# Reshaping a minibinder for a polyketide cyclase

The target, a polyketide cyclase from Actinomycetota (possibly one domain of it): MRRSRDTRYHLAEFLGPPAFRCAAPWRSRHMRFTNVISINRSLDQVFDYLIHFENIPRWNYAITETRMITDGPVCVGSRYVQTRTIPSPSTESFEITAFEPRSGFSLSGDLGPFAAHVSYALQPTADATVLTNTMDLRAAGPRRLVARLAAPGIESAVAANLGVLKNLLENGDADTLGRRH

The starting minibinder, 74 residues long: MSEFEKEAEWIKKYIDVDTIKEALEDIKKLLENGSEDVKDIDREDIELLKKVLEMNGQSDDELIDLAEKIIDAL

A model of the two together, with the target as the first chain:
């Protein structure tokens, strides 16, 4: 079995304080972190762009292609494969596990050697959309220490990707963003 | 490339050499102090970190030697 068949894995509680350098940071075998950004665009614009997961390579530099392998519109159970090029070519997959139009969605799948549950929640403000991304990573097998050491780097990479997403949505016009040749 | 090497390549992106050094030094102190916390450290994690050091062109024999000593002690 490549990875757990239970892709709807619930978040296990972290044991002890969250600090990286506290008593035994390698005891937890999973990590959870959250990134929040504000995008100066309407909820509909942000949501519609995000759910076209084929757009992922435009804002995640490590991914060169994301392709839907199920039929029909995005819904719970939709599955995707994606090609990661860094550090070397590899294939990852994910499945949509929750989908609430104009409010948010969740997915579960691979992130390198980790099983990941990822959630996006959108809340409108006056002139913007607040996007909350939550990552819950569980190491496959006995990878507790490596997972703890990698978490800050992964969190930073996700934050950087969200910054690119924000810039694309705020600084592109609809014609530029919508052109798919 | 083996699955282990692929995993090390992926992890190399997110864990730098200084972070590995700090972790190995912390584990060394736990071993020297006879701490029971070392029981929670998986040998395979240290082997993976050692591989990442090697992939980064780490030529610091002291750091590689430290990783090997920890692997042997676990």
């Amino acid at each position: 079995m490549r990875r757990s068949r239970d892709t709807r894995y619930h978040l296990a509680e972290f044991l002890g304080p969250p600090a990286f350098r506290c008593a035994a940071p390698w005891r937890s075998r999973h990590m959870r972190f959250t990134n929040v950004i504000s995008i100066n665009r309407s909820l509909d614009q942000v949501f519609d762009y995000l759910i076209h997961f084929e757009n992922i390579p435009r804002w995640n530099y490590a991914i060169t292609e994301t392709r839907m392998i199920t039929d029909g519109p995005v819904c719970v159970g939709s599955r995707y494969v994606q090609t990661r090029t860094i550090p070397s070519p590899s294939t990852e997959s994910f499945e949509i596990t929750a989908f609430e139009p104009r409010s948010g969605f969740s997915l579960s799948g691979d992130l390198g050697p980790f099983a990941a549950h990822v959630s996006y929640a959108l809340q409108p403000t006056a002139d913007a959309t607040v996007l909350t991304n939550t990552m819950d990573l569980r190491a496959a097998g006995p990878r507790r220490l490596v997972a703890r050491l990698a978490a800050p780097g992964i969190e930073s990479a996700v934050a950087a990707n969200l910054g690119v997403l924000k810039n694309l949505l705020e600084n592109g016009d609809a014609d530029t963003l919508g052109r798919r040749h | 490339m083996s699955e282990f090497e692929k995993e090390a390549e992926w992890i190399k992106k997110y864990i730098d050499v200084d972070t590995i050094k700090e972790a190995l030094e912390d584990i060394k102190k736990l071993l020297e102090n006879g701490s029971e916390d070392v029981k929670d450290i998986d040998r395979e994690d240290i082997e993976l970190l050692k591989k990442v050091l090697e992939m980064n062109g780490q030529s610091d024999d002291e750091l590689i030697d430290l990783a090997e000593k920890i692997i042997d002690a676990l």

The target site combines a nonpolar stretch, L111 to F114, with a helical surface bearing V146, L149, A150, G153 and I154. The target's W26 and three arginines, R27, R143 and R144, also meet the binder.

Nothing here is measured: all structures and binding effects are computed predictions. Each trial makes one substitution in the template, meaning the best binder so far.

## Trial 1: Y14->H

Problem: With Y14->H, would the binder hold the target more firmly?

Solution: No, far less firmly, by prediction. In the binder's first helix, Y14 rests against target A150, G153 and I154. With histidine, no reliable binding arrangement emerges. A smaller, more polar ring probably suits this nonpolar patch poorly. The template keeps Y14.

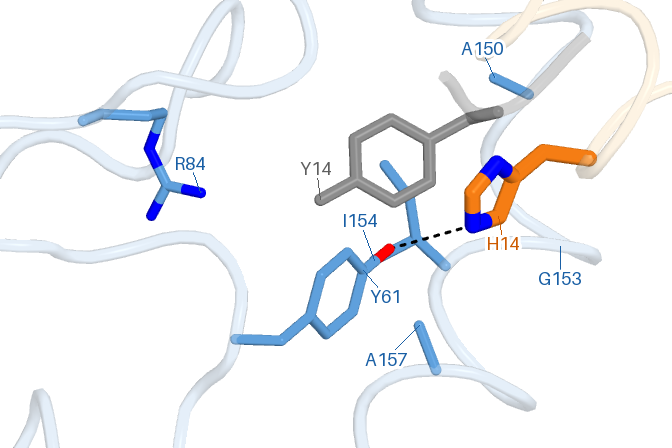
Y14->H, with the old side chain gray, the new one orange, and target residues, including A150, G153 and I154, blue. Only one of the repeated predictions is pictured each time, with dashes for its possible hydrogen bonds; some don't hold up in repeat predictions, and the text doesn't count them.

## Trial 2: D45->Y

Problem: Is it correct that the D45->Y variant outperforms the template in binding?

Solution: No, it is predicted to underperform badly. D45, in the binder's fourth helix, touches target R143, L145 and V146 and hydrogen-bonds to the backbone of R144 and L145. The variant cannot be placed with confidence. A short carboxylate suits backbone NH groups at the start of a helix, a role bulky tyrosine probably cannot fill. D45 stays.

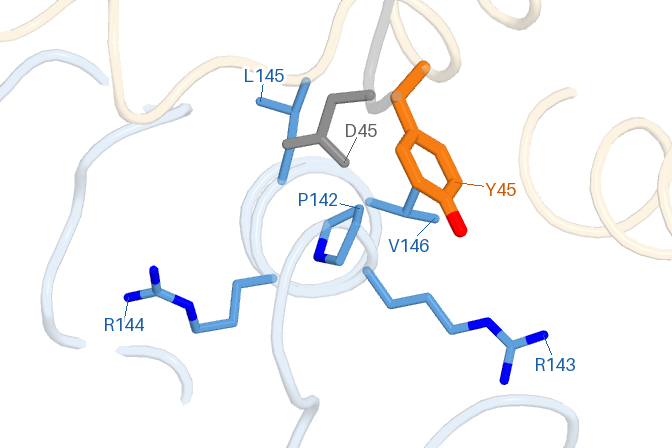
D45->Y beside target residues P142 through V146.

## Trial 3: Y14->M

Problem: Does Y14->M strengthen, weaken or preserve binding, at a best estimate?

Solution: It weakens predicted binding. Methionine still meets target A150, G153 and I154, but binder W10 loses target L111, and a backbone hydrogen bond between binder D40 and target R144 disappears. A flexible chain may support the interface less well than a flat ring. The template is unchanged.

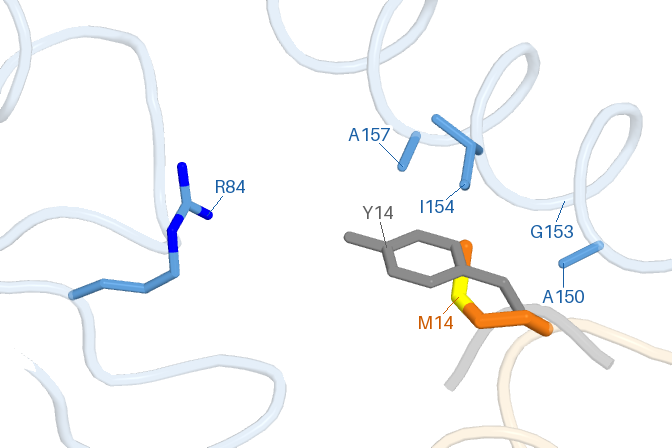
Y14->M near target A150, G153, I154 and A157.

## Trial 4: D37->Q

Problem: What does D37->Q mean for binding?

Solution: Decline, and a large one is predicted. D37, in the binder's third helix, forms a salt bridge with target R27; the glutamine variant has no dependable modelled placement. Losing the negative charge may contribute, though one bridge hardly explains so large a drop. D37 is retained.

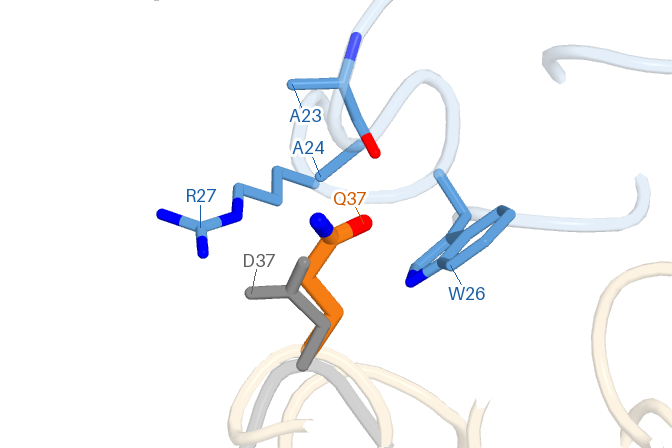
D37->Q overlaid on the template's pose, near target W26 and R27.

## Trial 5: I15->F

Problem: After I15->F, does the binder attach better than before?

Solution: No, it is expected to attach much less well. I15, in the loop after the binder's first helix, lies against target L149 and A150. Phenylalanine is also hydrophobic, yet yields no convincing complex, suggesting that its ring does not fit here. The substitution is dropped.

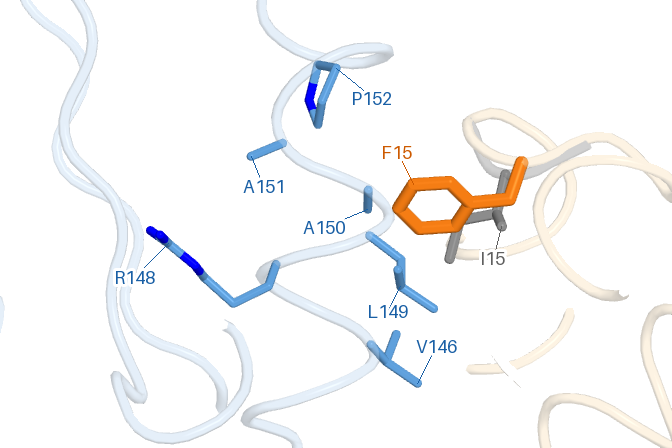
I15->F overlaid on the template's pose, near target V146, L149 and A150.

## Trial 6: L48->Q

Problem: How does predicted affinity change with L48->Q?

Solution: Predicted affinity falls sharply. L48, in the binder's fourth helix, leans on target R143 and V146, whereas the variant's position is uncertain. A polar amide is probably a poor partner for valine and the hydrocarbon portion of arginine. The template keeps L48.

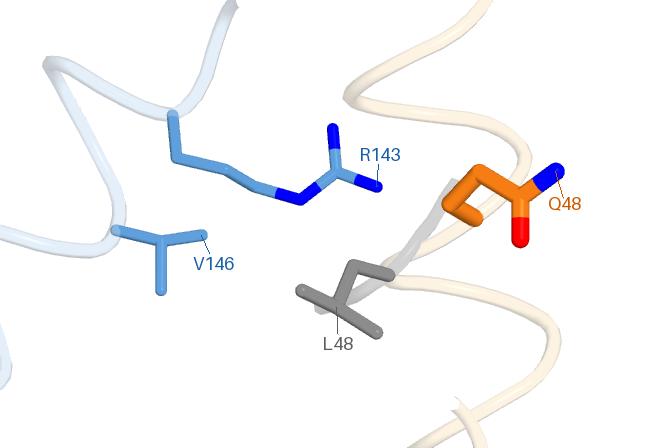
L48->Q overlaid on the template's pose, beside target R143 and V146.

## Trial 7: D26->N

Problem: Would D26->N give the binder a firmer hold?

Solution: No, the modelled hold is far weaker. D26, in the binder's second helix, has no consistent target contact. The variant sits differently, with N26 just grazing target P18. The substitution removes a negative charge, but the contacts do not explain the loss. D26 stays.

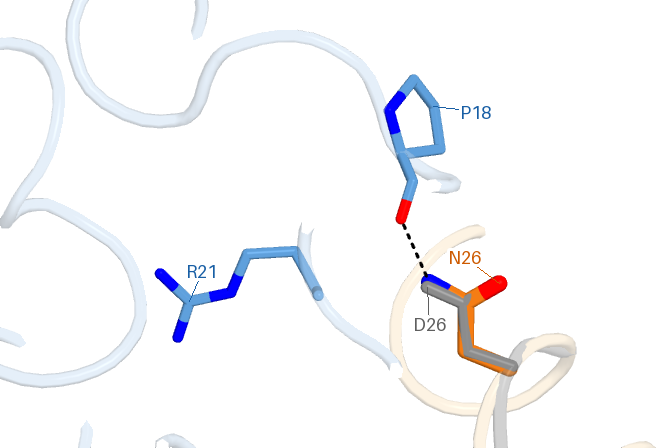
D26->N near target P18 and R21, with the template overlaid on the new pose.

## Trial 8: L49->A

Problem: Is it correct that L49->A outperforms the template?

Solution: No, its computed binding is far poorer. L49, in the binder's fourth helix, covers target V146 and L149. With alanine, no trustworthy arrangement is found; a lone methyl group is presumably too short to fill this hydrophobic space. L49 is retained.

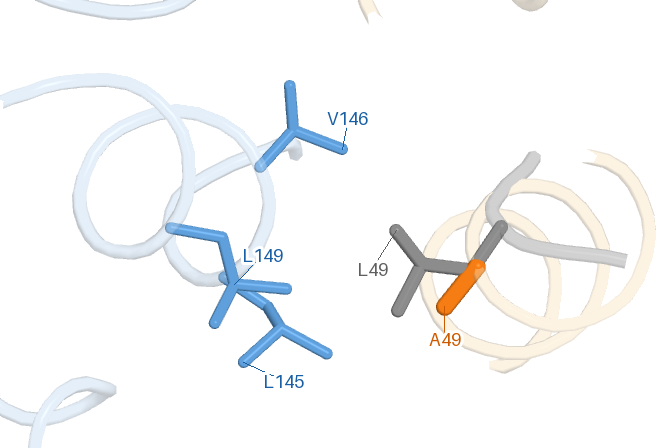
L49->A beside target L145, V146 and L149.

## Trial 9: E7->L

Problem: Is E7->L likely to strengthen, weaken or preserve binding?

Solution: It roughly preserves it, by prediction. In the binder's first helix, leucine keeps glutamate's packing against target P113 and R143 but cannot form its salt bridge with R143. Binder L30 also loses target W26, binder D37 its bridge to target R27, and binder D40 the backbone hydrogen bond with target R144. These links appear dispensable here, so the lost bridge alone is unlikely to explain D37->Q. The template keeps E7.

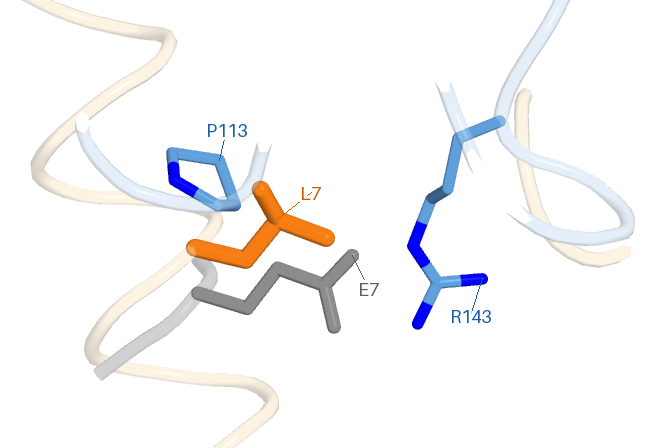
E7->L beside target P113 and R143.

## Trial 10: I41->Q

Problem: What verdict describes the effect of I41->Q on binding?

Solution: Decline, as modelled. Binder loop residue I41 sits against target W26, whereas glutamine only brushes target P142 and R144. Nearby contacts rearrange: binder D40 loses its salt bridge to target R27, while binder D42 gains target L145. Isoleucine may steady the loop through hydrophobic contact with the tryptophan ring. I41 stays.

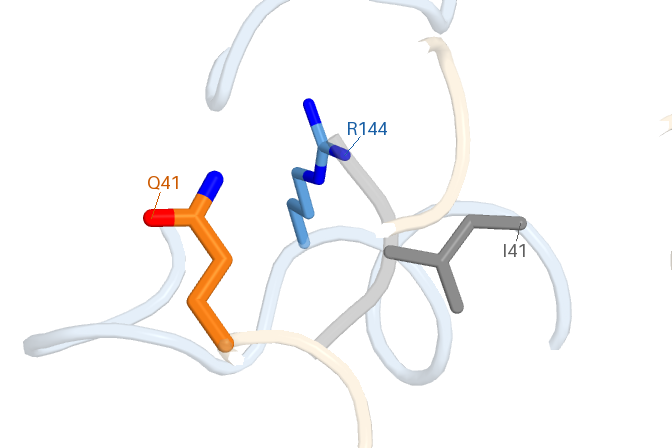
I41->Q near target R144, with the template overlaid on the new pose.

## Trial 11: I11->Y

Problem: Does the binder attach better after I11->Y?

Solution: Yes, it is predicted to attach better. I11, in the binder's first helix, contacts target P113, F114 and V146; tyrosine keeps these and reaches A150. Binder Y14 gains target A157, while binder E7 loses target P113. The larger ring plausibly fills more of the space between the nonpolar stretch and the target helix. This variant becomes the template.

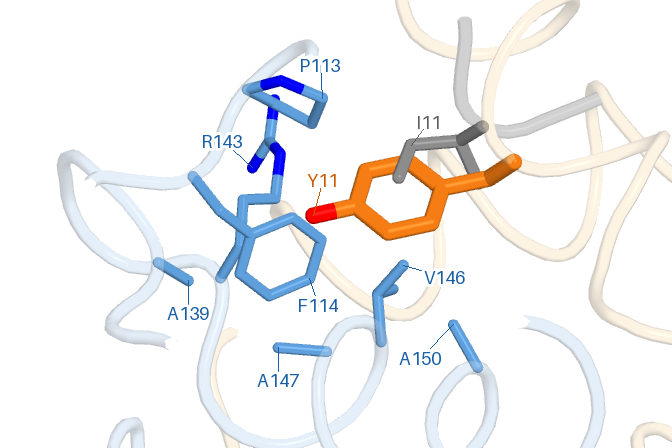
I11->Y among target P113, F114, V146 and A150.

## Trial 12: Y14->F

Problem: What happens to predicted affinity with Y14->F?

Solution: Predicted affinity holds about steady. Phenylalanine retains target A150, G153 and I154 but not A157, and binder E44 picks up target P142. Alongside the histidine and methionine results, this suggests that a largely nonpolar aromatic ring matters more than the hydroxyl. The template keeps Y14.

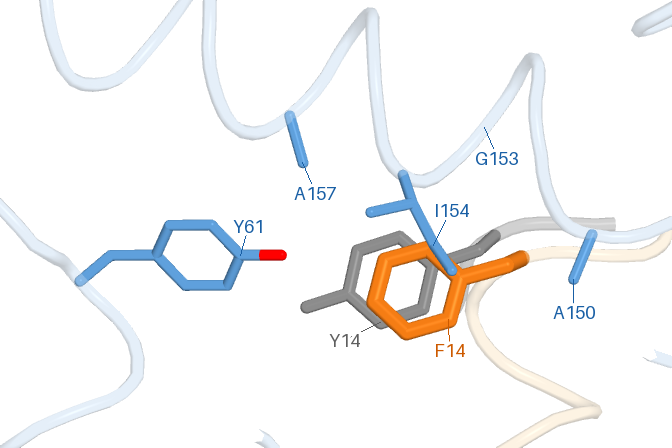
Y14->F near target A150, G153, I154 and A157.

## Trial 13: I15->Y

Problem: With I15->Y, would the binder grip the target more firmly?

Solution: No, a much weaker grip is predicted. In this template, I15 nestles against target V146, L149 and A150; tyrosine leaves the binder without a credible placement. As with phenylalanine, an aromatic ring seems too bulky for this loop position. I15 stays.

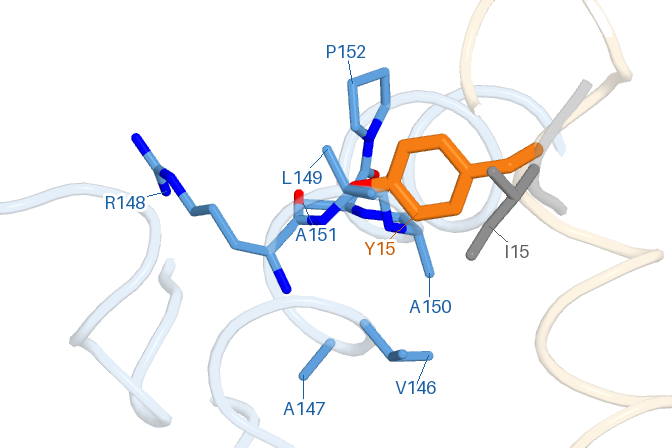
I15->Y overlaid on the template's pose, near target V146, L149 and A150.

## Trial 14: W10->F

Problem: Is it correct that W10->F outperforms the template?

Solution: Yes, it outperforms it in predicted binding. W10, in the binder's first helix, lies across target L111, G112, P113 and F114 and touches I154. Phenylalanine keeps all but I154, while binder E7 regains target P113 and binder E44 regains target P142. The smaller ring may let the binder settle more comfortably, though the contacts do not establish this. The template now carries I11->Y + W10->F.

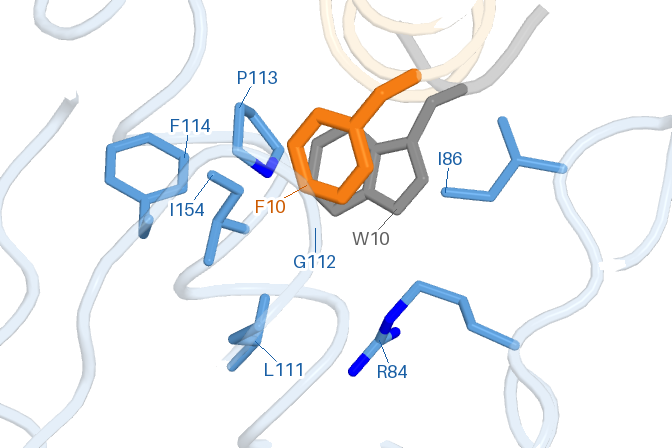
W10->F beside target L111, G112, P113, F114 and I154.

## Trial 15: D45->M

Problem: At a best estimate, does D45->M strengthen, weaken or preserve binding?

Solution: It weakens it, by this computed estimate. Methionine still touches target L145 and V146, but loses R143 and the hydrogen bonds to the backbone of R144 and L145. The binder shifts: its F10 and K13 meet target P87, while its Y11 and Y14 lose target A150 and G153, respectively. As with tyrosine, added bulk apparently cannot replace aspartate's hydrogen bonds. D45 is retained.

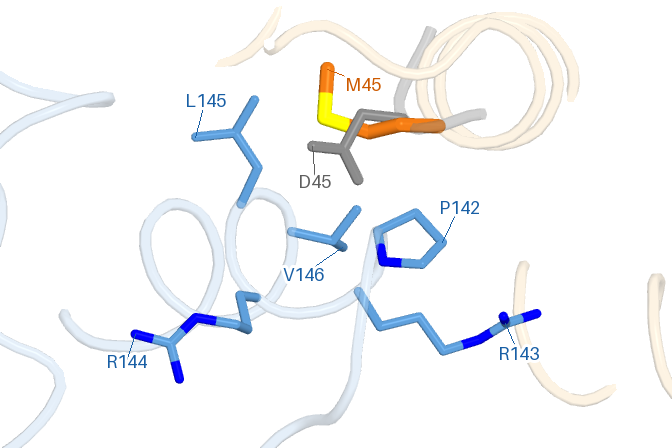
D45->M beside target residues P142 through V146.

## Trial 16: E44->V

Problem: What is the binding consequence of E44->V?

Solution: None, or nearly none, is predicted. E44, in the binder's fourth helix, touches target P142; valine touches both P142 and R143. Binder D40 gains a salt bridge with target R144, and a hydrogen bond from binder D45 moves from the backbone of target R144 to that of V146. The charge on E44 seems unnecessary, but the template is unchanged.

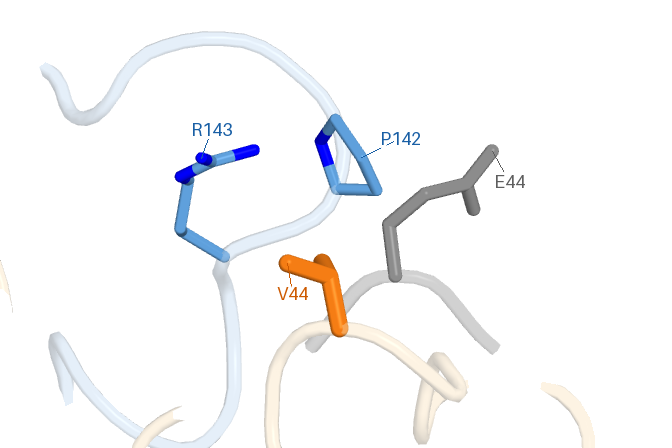
E44->V beside target P142 and R143.

## What this target wants from a binder

The best design overall carries W10->F + I11->Y: MSEFEKEAEFYKKYIDVDTIKEALEDIKKLLENGSEDVKDIDREDIELLKKVLEMNGQSDDELIDLAEKIIDAL

It is predicted to bind far better than the starting design, and its interface is modelled with confidence.

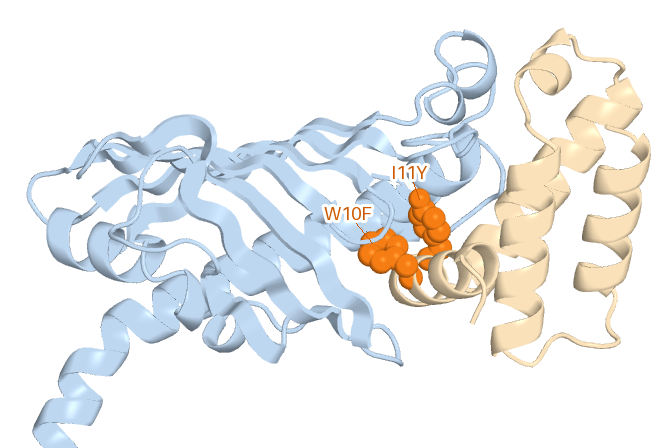
The final complex, with the target pale blue, the binder pale orange, and the W10->F + I11->Y side chains as orange spheres.

The predictions favor an aromatic face on the binder's first helix: F10 on target L111 to F114, Y11 spanning target F114 and A150, and tyrosine or phenylalanine at position 14 against target G153 and I154. The benefit of F10 is seen only with Y11 already present.

They also favor aliphatic side chains at binder I15, L48 and L49, around target V146 and L149, and at binder I41, against target W26. Binder D45 appears to be the polar anchor, bonding to the backbone of target R144 and L145. Aspartate is preferred over the amides tried at binder positions 26 and 37, for unclear reasons, whereas position 7 tolerates leucine and position 44 valine.

By these predictions, a binder should avoid aromatic rings at 15, histidine or methionine at 14, glutamine at 41 or 48, alanine at 49, and bulky replacements for D45.